Q: The target is an EthD family reductase from Actinomycetes: MGCKVVVCYGHPEDPEAFEAHYRSIHMPLARRVPGLSDYTWGKCRALDGGSPAYHSIASLCFPDAETMHAGLASAEMREAGRDVRNFATGGVTMFTLEEESVQEQVGEV

The starting binder is an antibody Fv: VH: QITLKESGPTLVKPTQTLTLTCSFSGFSEDSEFMWFGWIRQPPGKALEWLALIDFRDKKYHTTSLKTRLTISKDTSKNQVVLTMTNMDPVDTATYYCARLNIYLSLFGRVIDIWGQGTTVTVSS VL: ELVLTQPPSVSAAPGQKVTISCSGSSSNDDDYSVSWYQQLPGTAPKLLIYDNSKRLSGIPDRFSGSKSGTSATLGITGLQTGDEADYYCGTFDDDEGVYVFGGGTELTVL

Here is the predicted structure of the unmutated complex.
Amino acid sequence: MGCKVVVCYGHPEDPEAFEAHYRSIHMPLARRVPGLSDYTWGKCRALDGGSPAYHSIASLCFPDAETMHAGLASAEMREAGRDVRNFATGGVTMFTLEEESVQEQVGEV
Amino acid sequence: QITLKESGPTLVKPTQTLTLTCSFSGFSEDSEFMWFGWIRQPPGKALEWLALIDFRDKKYHTTSLKTRLTISKDTSKNQVVLTMTNMDPVDTATYYCARLNIYLSLFGRVIDIWGQGTTVTVSS
Amino acid sequence: ELVLTQPPSVSAAPGQKVTISCSGSSSNDDDYSVSWYQQLPGTAPKLLIYDNSKRLSGIPDRFSGSKSGTSATLGITGLQTGDEADYYCGTFDDDEGVYVFGGGTELTVL
Repeated sequence: MGCKVVVCYGHPEDPEAFEAHYRSIHMPLARRVPGLSDYTWGKCRALDGGSPAYHSIASLCFPDAETMHAGLASAEMREAGRDVRNFATGGVTMFTLEEESVQEQVGEV
Repeated sequence: QITLKESGPTLVKPTQTLTLTCSFSGFSEDSEFMWFGWIRQPPGKALEWLALIDFRDKKYHTTSLKTRLTISKDTSKNQVVLTMTNMDPVDTATYYCARLNIYLSLFGRVIDIWGQGTTVTVSS
Repeated sequence: ELVLTQPPSVSAAPGQKVTISCSGSSSNDDDYSVSWYQQLPGTAPKLLIYDNSKRLSGIPDRFSGSKSGTSATLGITGLQTGDEADYYCGTFDDDEGVYVFGGGTELTVL
């Protein structure tokens, strides 16, 4: 069962400037958060071809809740958080979740 | 409906040890990951931070009082305990338990929940 | 170590605007965020503003906050007699693991 910090970015004033800063400056900062099992980012597309609710979404993945809370408390997370104001002109929404698999896990037979 | 409630003696004599208990309730999830602190306020004076315990039981104490303060947490009882040794009349104050929220601010920790406080008088 | 300085008192008439300042002691350390707490007479403090300018849910929009460099400000418009209180700024000092409060400001509504 995995734990995630989900970061939803609103539509920025300048999407090219957002992506340039995000990739070159923000991603390296966010990679330093201790305890990450994975870190993903992707731009959103609406199914109807319109404007999606968010521009892009990042997931900071952790193996368990204790590791996630330690990452959230870290100096590295605070440094990454301070950088958000340098590129996220469309705002940011953050929350956590605990994933439950709805597929059957490998069981013993 | 998250609440914090301080309990302990309201009167102690100089040189005695003060023990204060903070009971927390209304936390069903994530209670084991909470950070707690203690603050005091002498009558008519400013707030003074005393001590912090994080969710991994790392402890921090204000430098001027660190040899006198002990903070501990028992999540099975939903309690945080502050002990202060060698009490003096200048330690007369209202003592507050507080929760530090690490999620509201991208830049730091915020005291989002305060107890009602308990007044402790140190007098012979 | 970071010290937050507030004026000891401010006053204004009902309906007026007042500002309360909170100045940090270190000119090269401005990366902290400021929270504001209201302490009504005889009560525990409560959080008003966090992250320099964000109101906690339920706080009226006549309370506002801002920060530029090491200078933070709490603004209160449409003053009411119920706003008479002590106001504290505060921040968490990551390096020392302690919370730092300003000295507090007594607001009197005349």

A: All structures and binding effects here are computed, not measured.

Q: Numbering each chain sequentially, round one is heavy R56H + heavy F107M + light D94N. Heavy R56 grazes target E66 and A70, heavy F107 lies against target G81, R82 and R85, and light D94 forms a salt bridge with target R78. Does this raise, lower or preserve predicted binding?

A: Lowers it, so the start remains the working design. The variant cannot be placed reliably on the target. Losing an aromatic ring and a charge together may cost contact, but neither can be singled out.

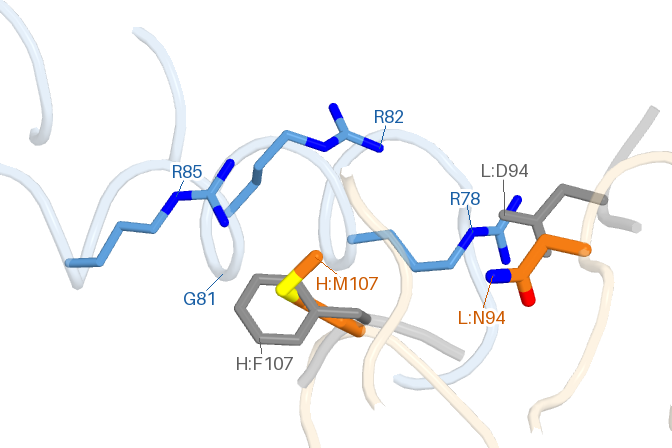
Heavy F107M and light D94N near target R78, G81, R82 and R85, with old side chains gray, new ones orange and target residues blue. Dashes in these pictures mark polar contacts in a single prediction; a bond that most other predictions lack is treated as absent in the text.

Q: Round two is heavy L100V + heavy L106S + light D94Y. Heavy L100 has no stable contact, heavy L106 rests on target G81 and M94, and light D94 pairs with target R78. Rate it as positive, negative or null for predicted affinity.

A: Negative, most likely, and it is dropped. There is no dependable pose, though a small polar serine plausibly suits the greasy target M94 less than leucine does.

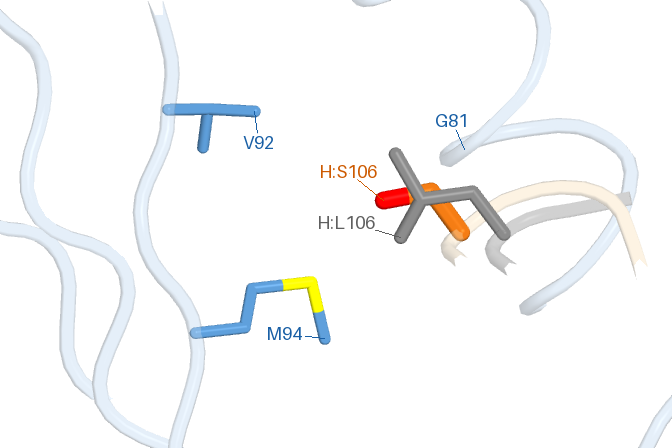
Heavy L106S beside target G81, V92 and M94.

Q: Round three is heavy F33Y + heavy W35D + light D94Y. Heavy F33 touches target A65, E66 and H69, heavy W35 covers target A73, and light D94 bridges to target R78. I need a binder at least as good as the working design. Does this clear that bar?

A: No, it is predicted to fall short. Its placement is too uncertain for contacts to explain why.

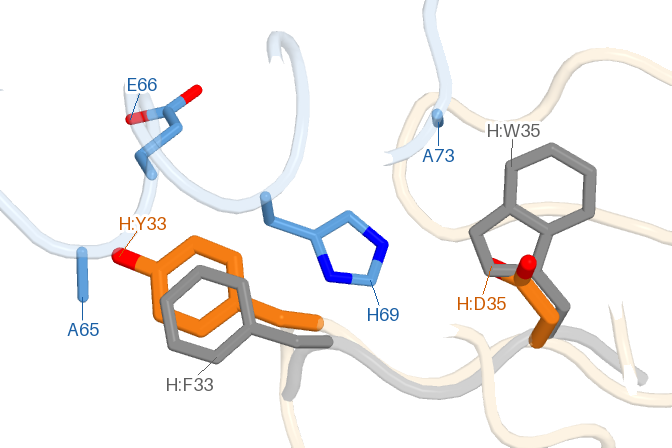
Heavy F33Y and W35D with target A65, E66, H69 and A73.

Q: Round four is heavy F33Y + light D31R + light D94G. Heavy F33 sits on target A65, E66 and H69, while light D31 and D94 meet target R82 and R78 respectively. Is modelled binding raised, lowered or preserved?

A: Lowered, again without a trustworthy pose. Removing two acids and adding an arginine near the target's arginines may be electrostatically unfavorable.

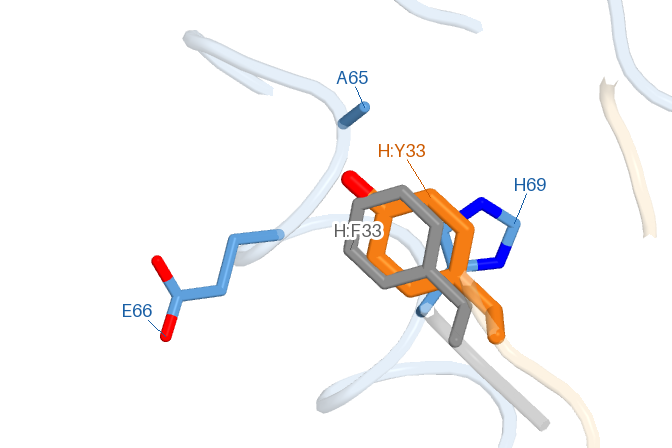
Heavy F33Y beside target A65, E66 and H69.

Q: Round five is heavy F33H + heavy F107Y + heavy G108Y. Heavy F33 contacts target A65, E66 and H69, heavy F107 contacts target G81, R82 and R85, and heavy G108 skims target R78. Positive, negative or null for computed affinity?

A: Negative, most likely. No reliable binding geometry emerges, so the cause stays open.

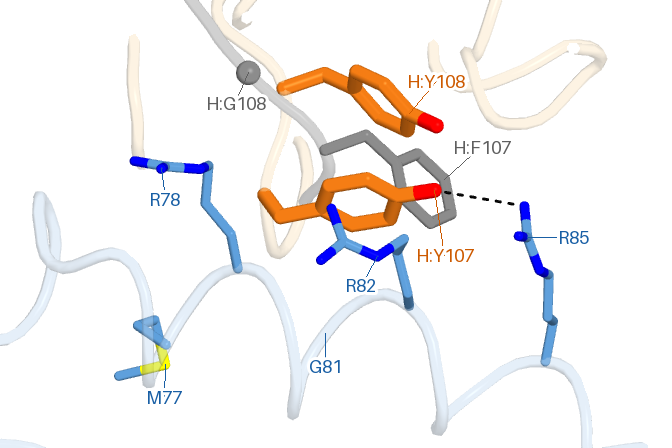
Heavy F107Y and G108Y with target M77, R78, G81, R82 and R85.

Q: Round six is heavy Y103F + heavy L106F + light D31Y. Heavy Y103 hydrogen-bonds to target H69 and leans on target L72. Heavy L106 meets target G81 and M94, and light D31 meets target R82. Does this at least match the working design?

A: No, it falls short in the prediction, and the start is retained. The new contacts are uncertain. Phenylalanine lacks tyrosine's hydrogen-bonding hydroxyl, which may matter, but the other edits could too.

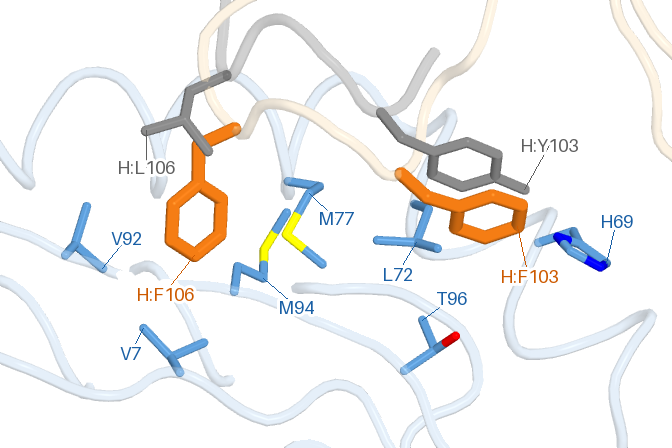
Heavy L106F and Y103F among target residues including H69, L72, M77 and M94.

Q: Round seven is heavy G108W + light S33D + light D51Y. Heavy G108 only brushes target R78, and neither light residue holds a contact. Indicate whether this raises, lowers or preserves predicted binding.

A: Raises it, and all three edits enter the working design. Heavy W108 lies against target R78 and R82, light D33 forms a salt bridge with target R85, and light Y51 grazes target G81 and R85. Heavy I102 and F107 also reach target L72, while heavy R109 and light D94 lose their packing against target R78. A broad aromatic ring and an acid both suit arginines, so either or both may contribute.

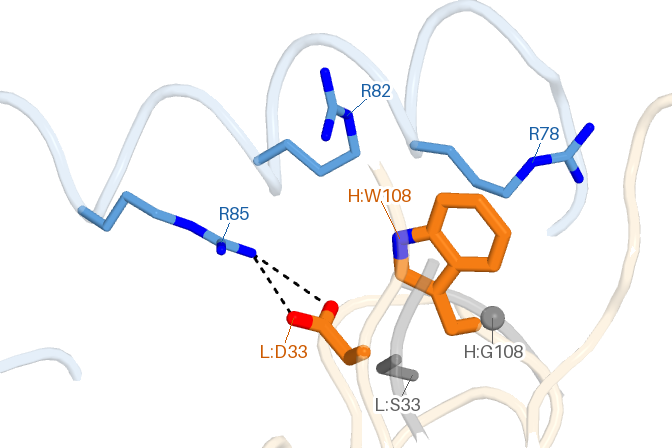
Heavy G108W and light S33D with target R78, R82 and R85.

Q: Round eight is heavy F33Y + heavy K58N + light D94Y. Heavy F33 now touches target A65 and H69, heavy K58 has no lasting contact, and light D94 retains its salt bridge to target R78. Rate it as positive, negative or null for expected affinity.

A: Positive, most likely, and the edits are kept. Heavy Y33 adds contact with target E66, light Y94 rests against target R78, and heavy N58 stays uninvolved. Heavy L106 gains target V84 and V92. Aromatic packing can apparently replace that salt bridge. Both tyrosines also appear in losing rounds, so their value may depend on the surrounding edits.

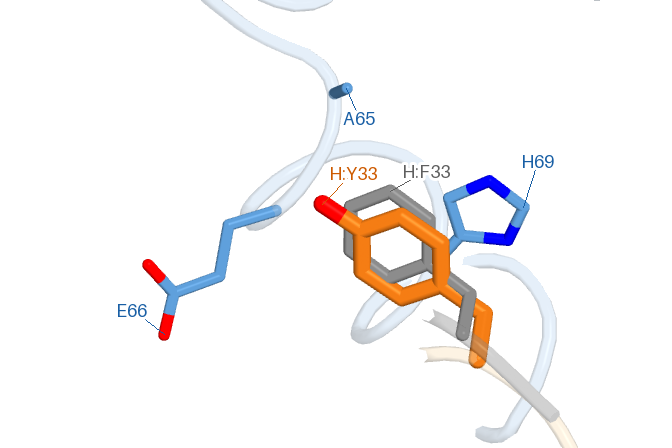
Heavy F33Y with target A65, E66 and H69.

Q: Round nine is heavy W35D + heavy I102L + light N52Y. Heavy W35 touches target A73, heavy I102 touches target L72 and A73, and light N52 just reaches target R85. Is this at least as good as the working design?

A: Yes, it is predicted to surpass it, and takes its place. Heavy D35 has no stable contact, heavy L102 keeps only target A73, and light Y52 remains marginal. Elsewhere, heavy F55 trades target A70 for A73, and light D31 gains a salt bridge to target R85. The edited residues' contacts do not explain the gain, which may be indirect.

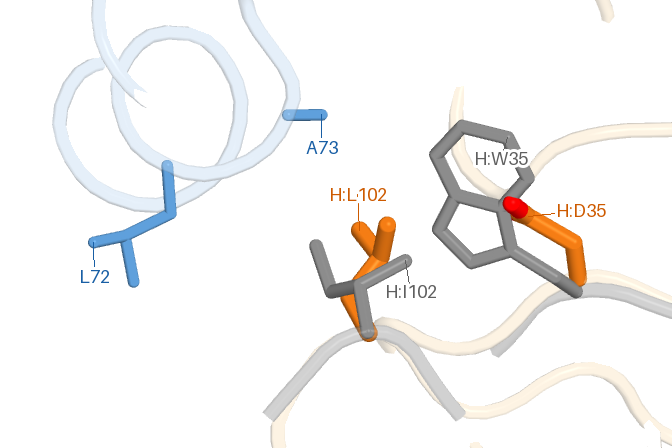
Heavy I102L and W35D near target L72 and A73.

Q: Round ten is heavy L100V + heavy L106S + heavy W108G. Heavy L100 holds no contact, heavy L106 covers target G81, V84 and M94, and heavy W108 spans target R78 and R82. Does computed binding rise, fall or hold?

A: It falls sharply, so the edits are discarded. Heavy S106 keeps only target M94, heavy G108 and V100 make no stable contact, and heavy F107 leaves target L72. Shrinking two packing side chains at once probably removes too much buried surface.

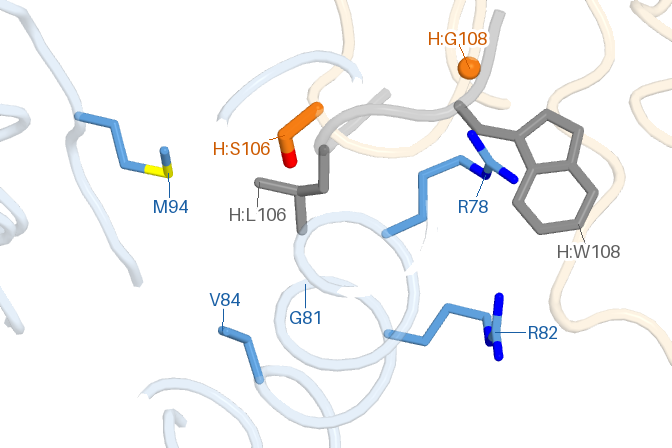
Heavy L106S and W108G with target R78, G81, R82, V84 and M94.

Q: Round eleven is heavy Y33F + heavy W108G + light Y51D. Heavy Y33 rests on target H69, heavy W108 on target R78 and R82, and light Y51 brushes target R82 and R85. Positive, negative or null for predicted affinity?

A: Strongly negative, most likely, and nothing is kept. The pose shifts. Heavy F33 still meets target H69 and light D51 gains a salt bridge to target R85, but heavy G108 loses both arginines and heavy F107 leaves target L72 and M77. Tryptophan removal, shared with round ten, is a plausible cause.

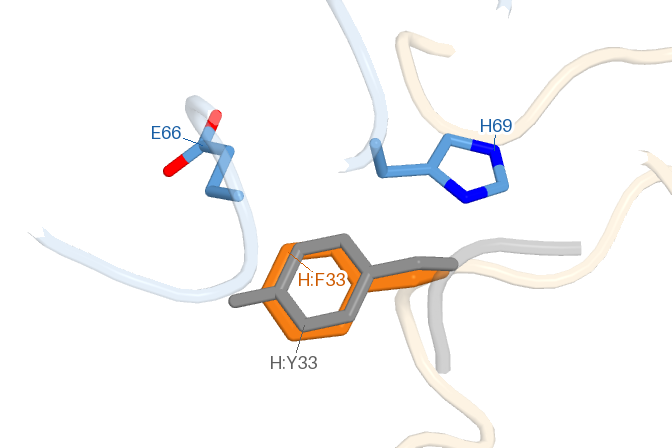
Heavy Y33F near target E66 and H69, with the old binder laid onto the new pose.

Q: Round twelve is heavy Y33K + heavy R56K + light D33I. Heavy Y33 contacts target H69, heavy R56 contacts target A70, and light D33 now only grazes target R82. Does this clear the bar set by the working design?

A: No, it is predicted to fall far short. Heavy K33 touches target A65, E66 and H69, with a backbone hydrogen bond to the last. Heavy K56 only skims target A70, and light I33 skims target R82. With further contacts appearing elsewhere, the interface does not readily explain the drop. A flexible lysine may be a poor substitute for a ring against histidine.

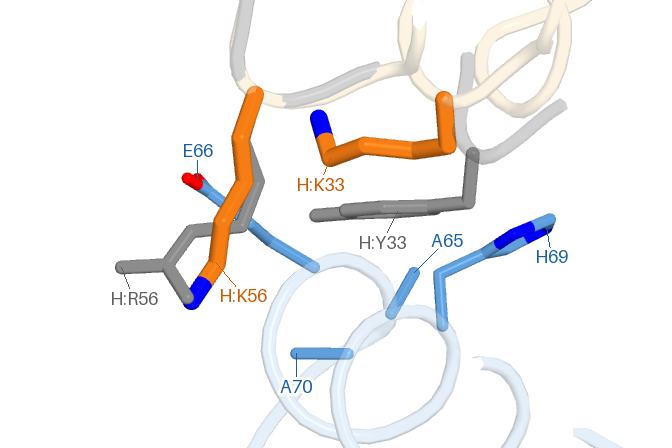
Heavy Y33K and R56K near target A65, E66, H69 and A70, with the old binder overlaid on the new pose.

Q: Round thirteen is heavy R56M + heavy F107W + light Y51Q. Heavy R56 touches target A70, heavy F107 nestles against target L72, M77 and M94, and light Y51 lightly meets target R82 and R85. Indicate whether this raises, lowers or preserves modelled binding.

A: Lowers it greatly, leaving the working design unchanged. Heavy W107 sits on target G81 instead, hydrogen-bonding to its backbone, while heavy M56 and light Q51 lose touch. Tryptophan may be too bulky for the hydrophobic patch that phenylalanine occupies, though the other losses could contribute.

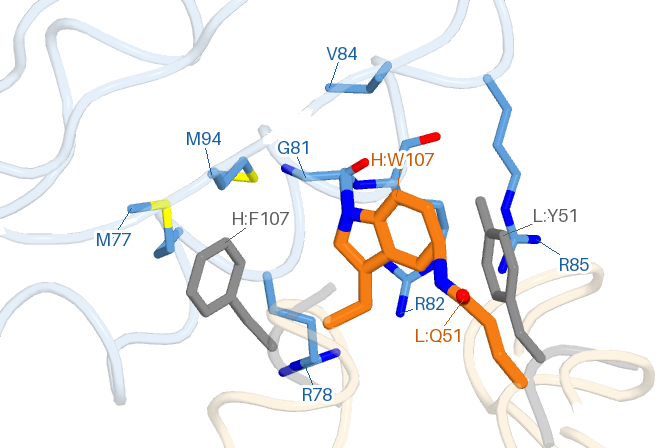
Heavy F107W and light Y51Q among target residues including M77, G81, R82, R85 and M94.

Q: Round fourteen is heavy E32K + heavy L100V + light G97N. None of the old residues consistently touches the target. Rate it as positive, negative or null for predicted affinity.

A: Positive, most likely, and it becomes the working design. Heavy K32 forms a salt bridge with target E66, while heavy V100 and light N97 hold no contact. Heavy Y103 gains packing against target H69, and heavy L106 loses target G81. Swapping an acid for a base near a glutamate is the simplest explanation, although that edit is not tested alone.

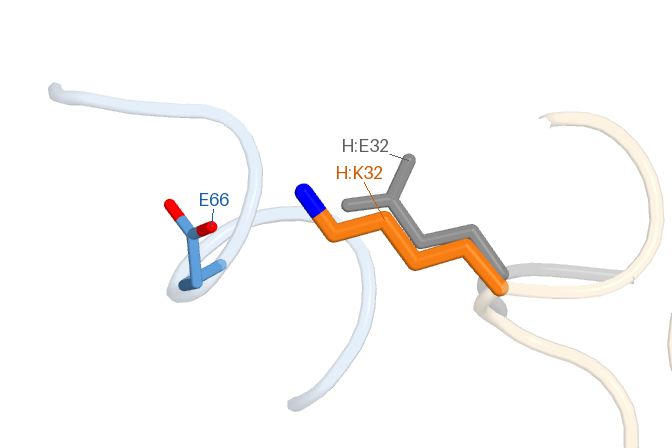
Heavy E32K beside target E66.

Q: Round fifteen is heavy W108G + light Y51D + light Y52N. Heavy W108 lies across target R78 and R82, light Y51 grazes target G81 and R85, and light Y52 grazes target R85. Does this at least match the working design?

A: No, its predicted binding falls far short. None of the new residues keeps a stable contact. Light D31 and D33 gain salt bridges to target R82 and R85 respectively, which suggests that charge pairing cannot make up for the lost aromatic surface here.

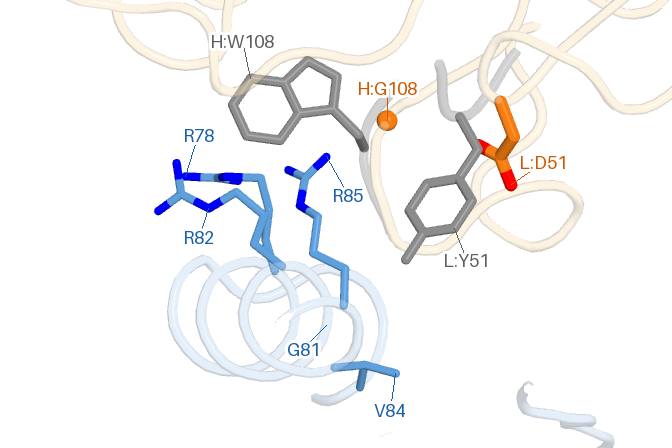
Heavy W108G and light Y51D with target R78, G81, R82, V84 and R85.

Q: Which design is best overall?

A: The one from round fourteen: VH: QITLKESGPTLVKPTQTLTLTCSFSGFSEDSKYMDFGWIRQPPGKALEWLALIDFRDNKYHTTSLKTRLTISKDTSKNQVVLTMTNMDPVDTATYYCARVNLYLSLFWRVIDIWGQGTTVTVSS VL: ELVLTQPPSVSAAPGQKVTISCSGSSSNDDDYDVSWYQQLPGTAPKLLIYYYSKRLSGIPDRFSGSKSGTSATLGITGLQTGDEADYYCGTFDYDENVYVFGGGTELTVL

It carries heavy E32K + F33Y + W35D + K58N + L100V + I102L + G108W and light S33D + D51Y + N52Y + D94Y + G97N. It is predicted to bind far better than the start, with moderate confidence in the modelled interface.

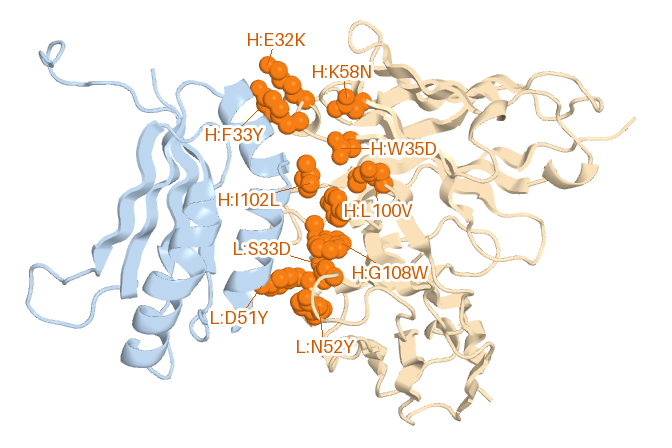
The whole final complex, with the target pale blue, the binder pale orange and side chains that differ from the start as orange spheres.

Q: What does this target want from a binder?

A: The predictions favor a hydrophobic, aromatic heavy CDR3 loop against a mostly helical site. Heavy F107 covers target L72, M77 and M94, heavy L106 meets target V84 and M94, and heavy L102 meets target A73. Heavy Y103 hydrogen-bonds to target H69, which the rings of heavy Y33 and F55 also contact.

They also favor broad rings against the target's arginines, with heavy W108 on target R78 and R82 and light Y94 on target R78. A positive side chain at heavy 32 complements target E66, and heavy R56 rests on target A70.

Because every edit comes in a group, individual roles remain inferences. Still, the predictions argue against glycine at heavy 108, whose return accompanies a large loss each time. They also disfavor the combinations that replace heavy L106 or F107, or put lysine at heavy 33. Avoid giving up this core packing merely to gain a salt bridge or hydrogen bond.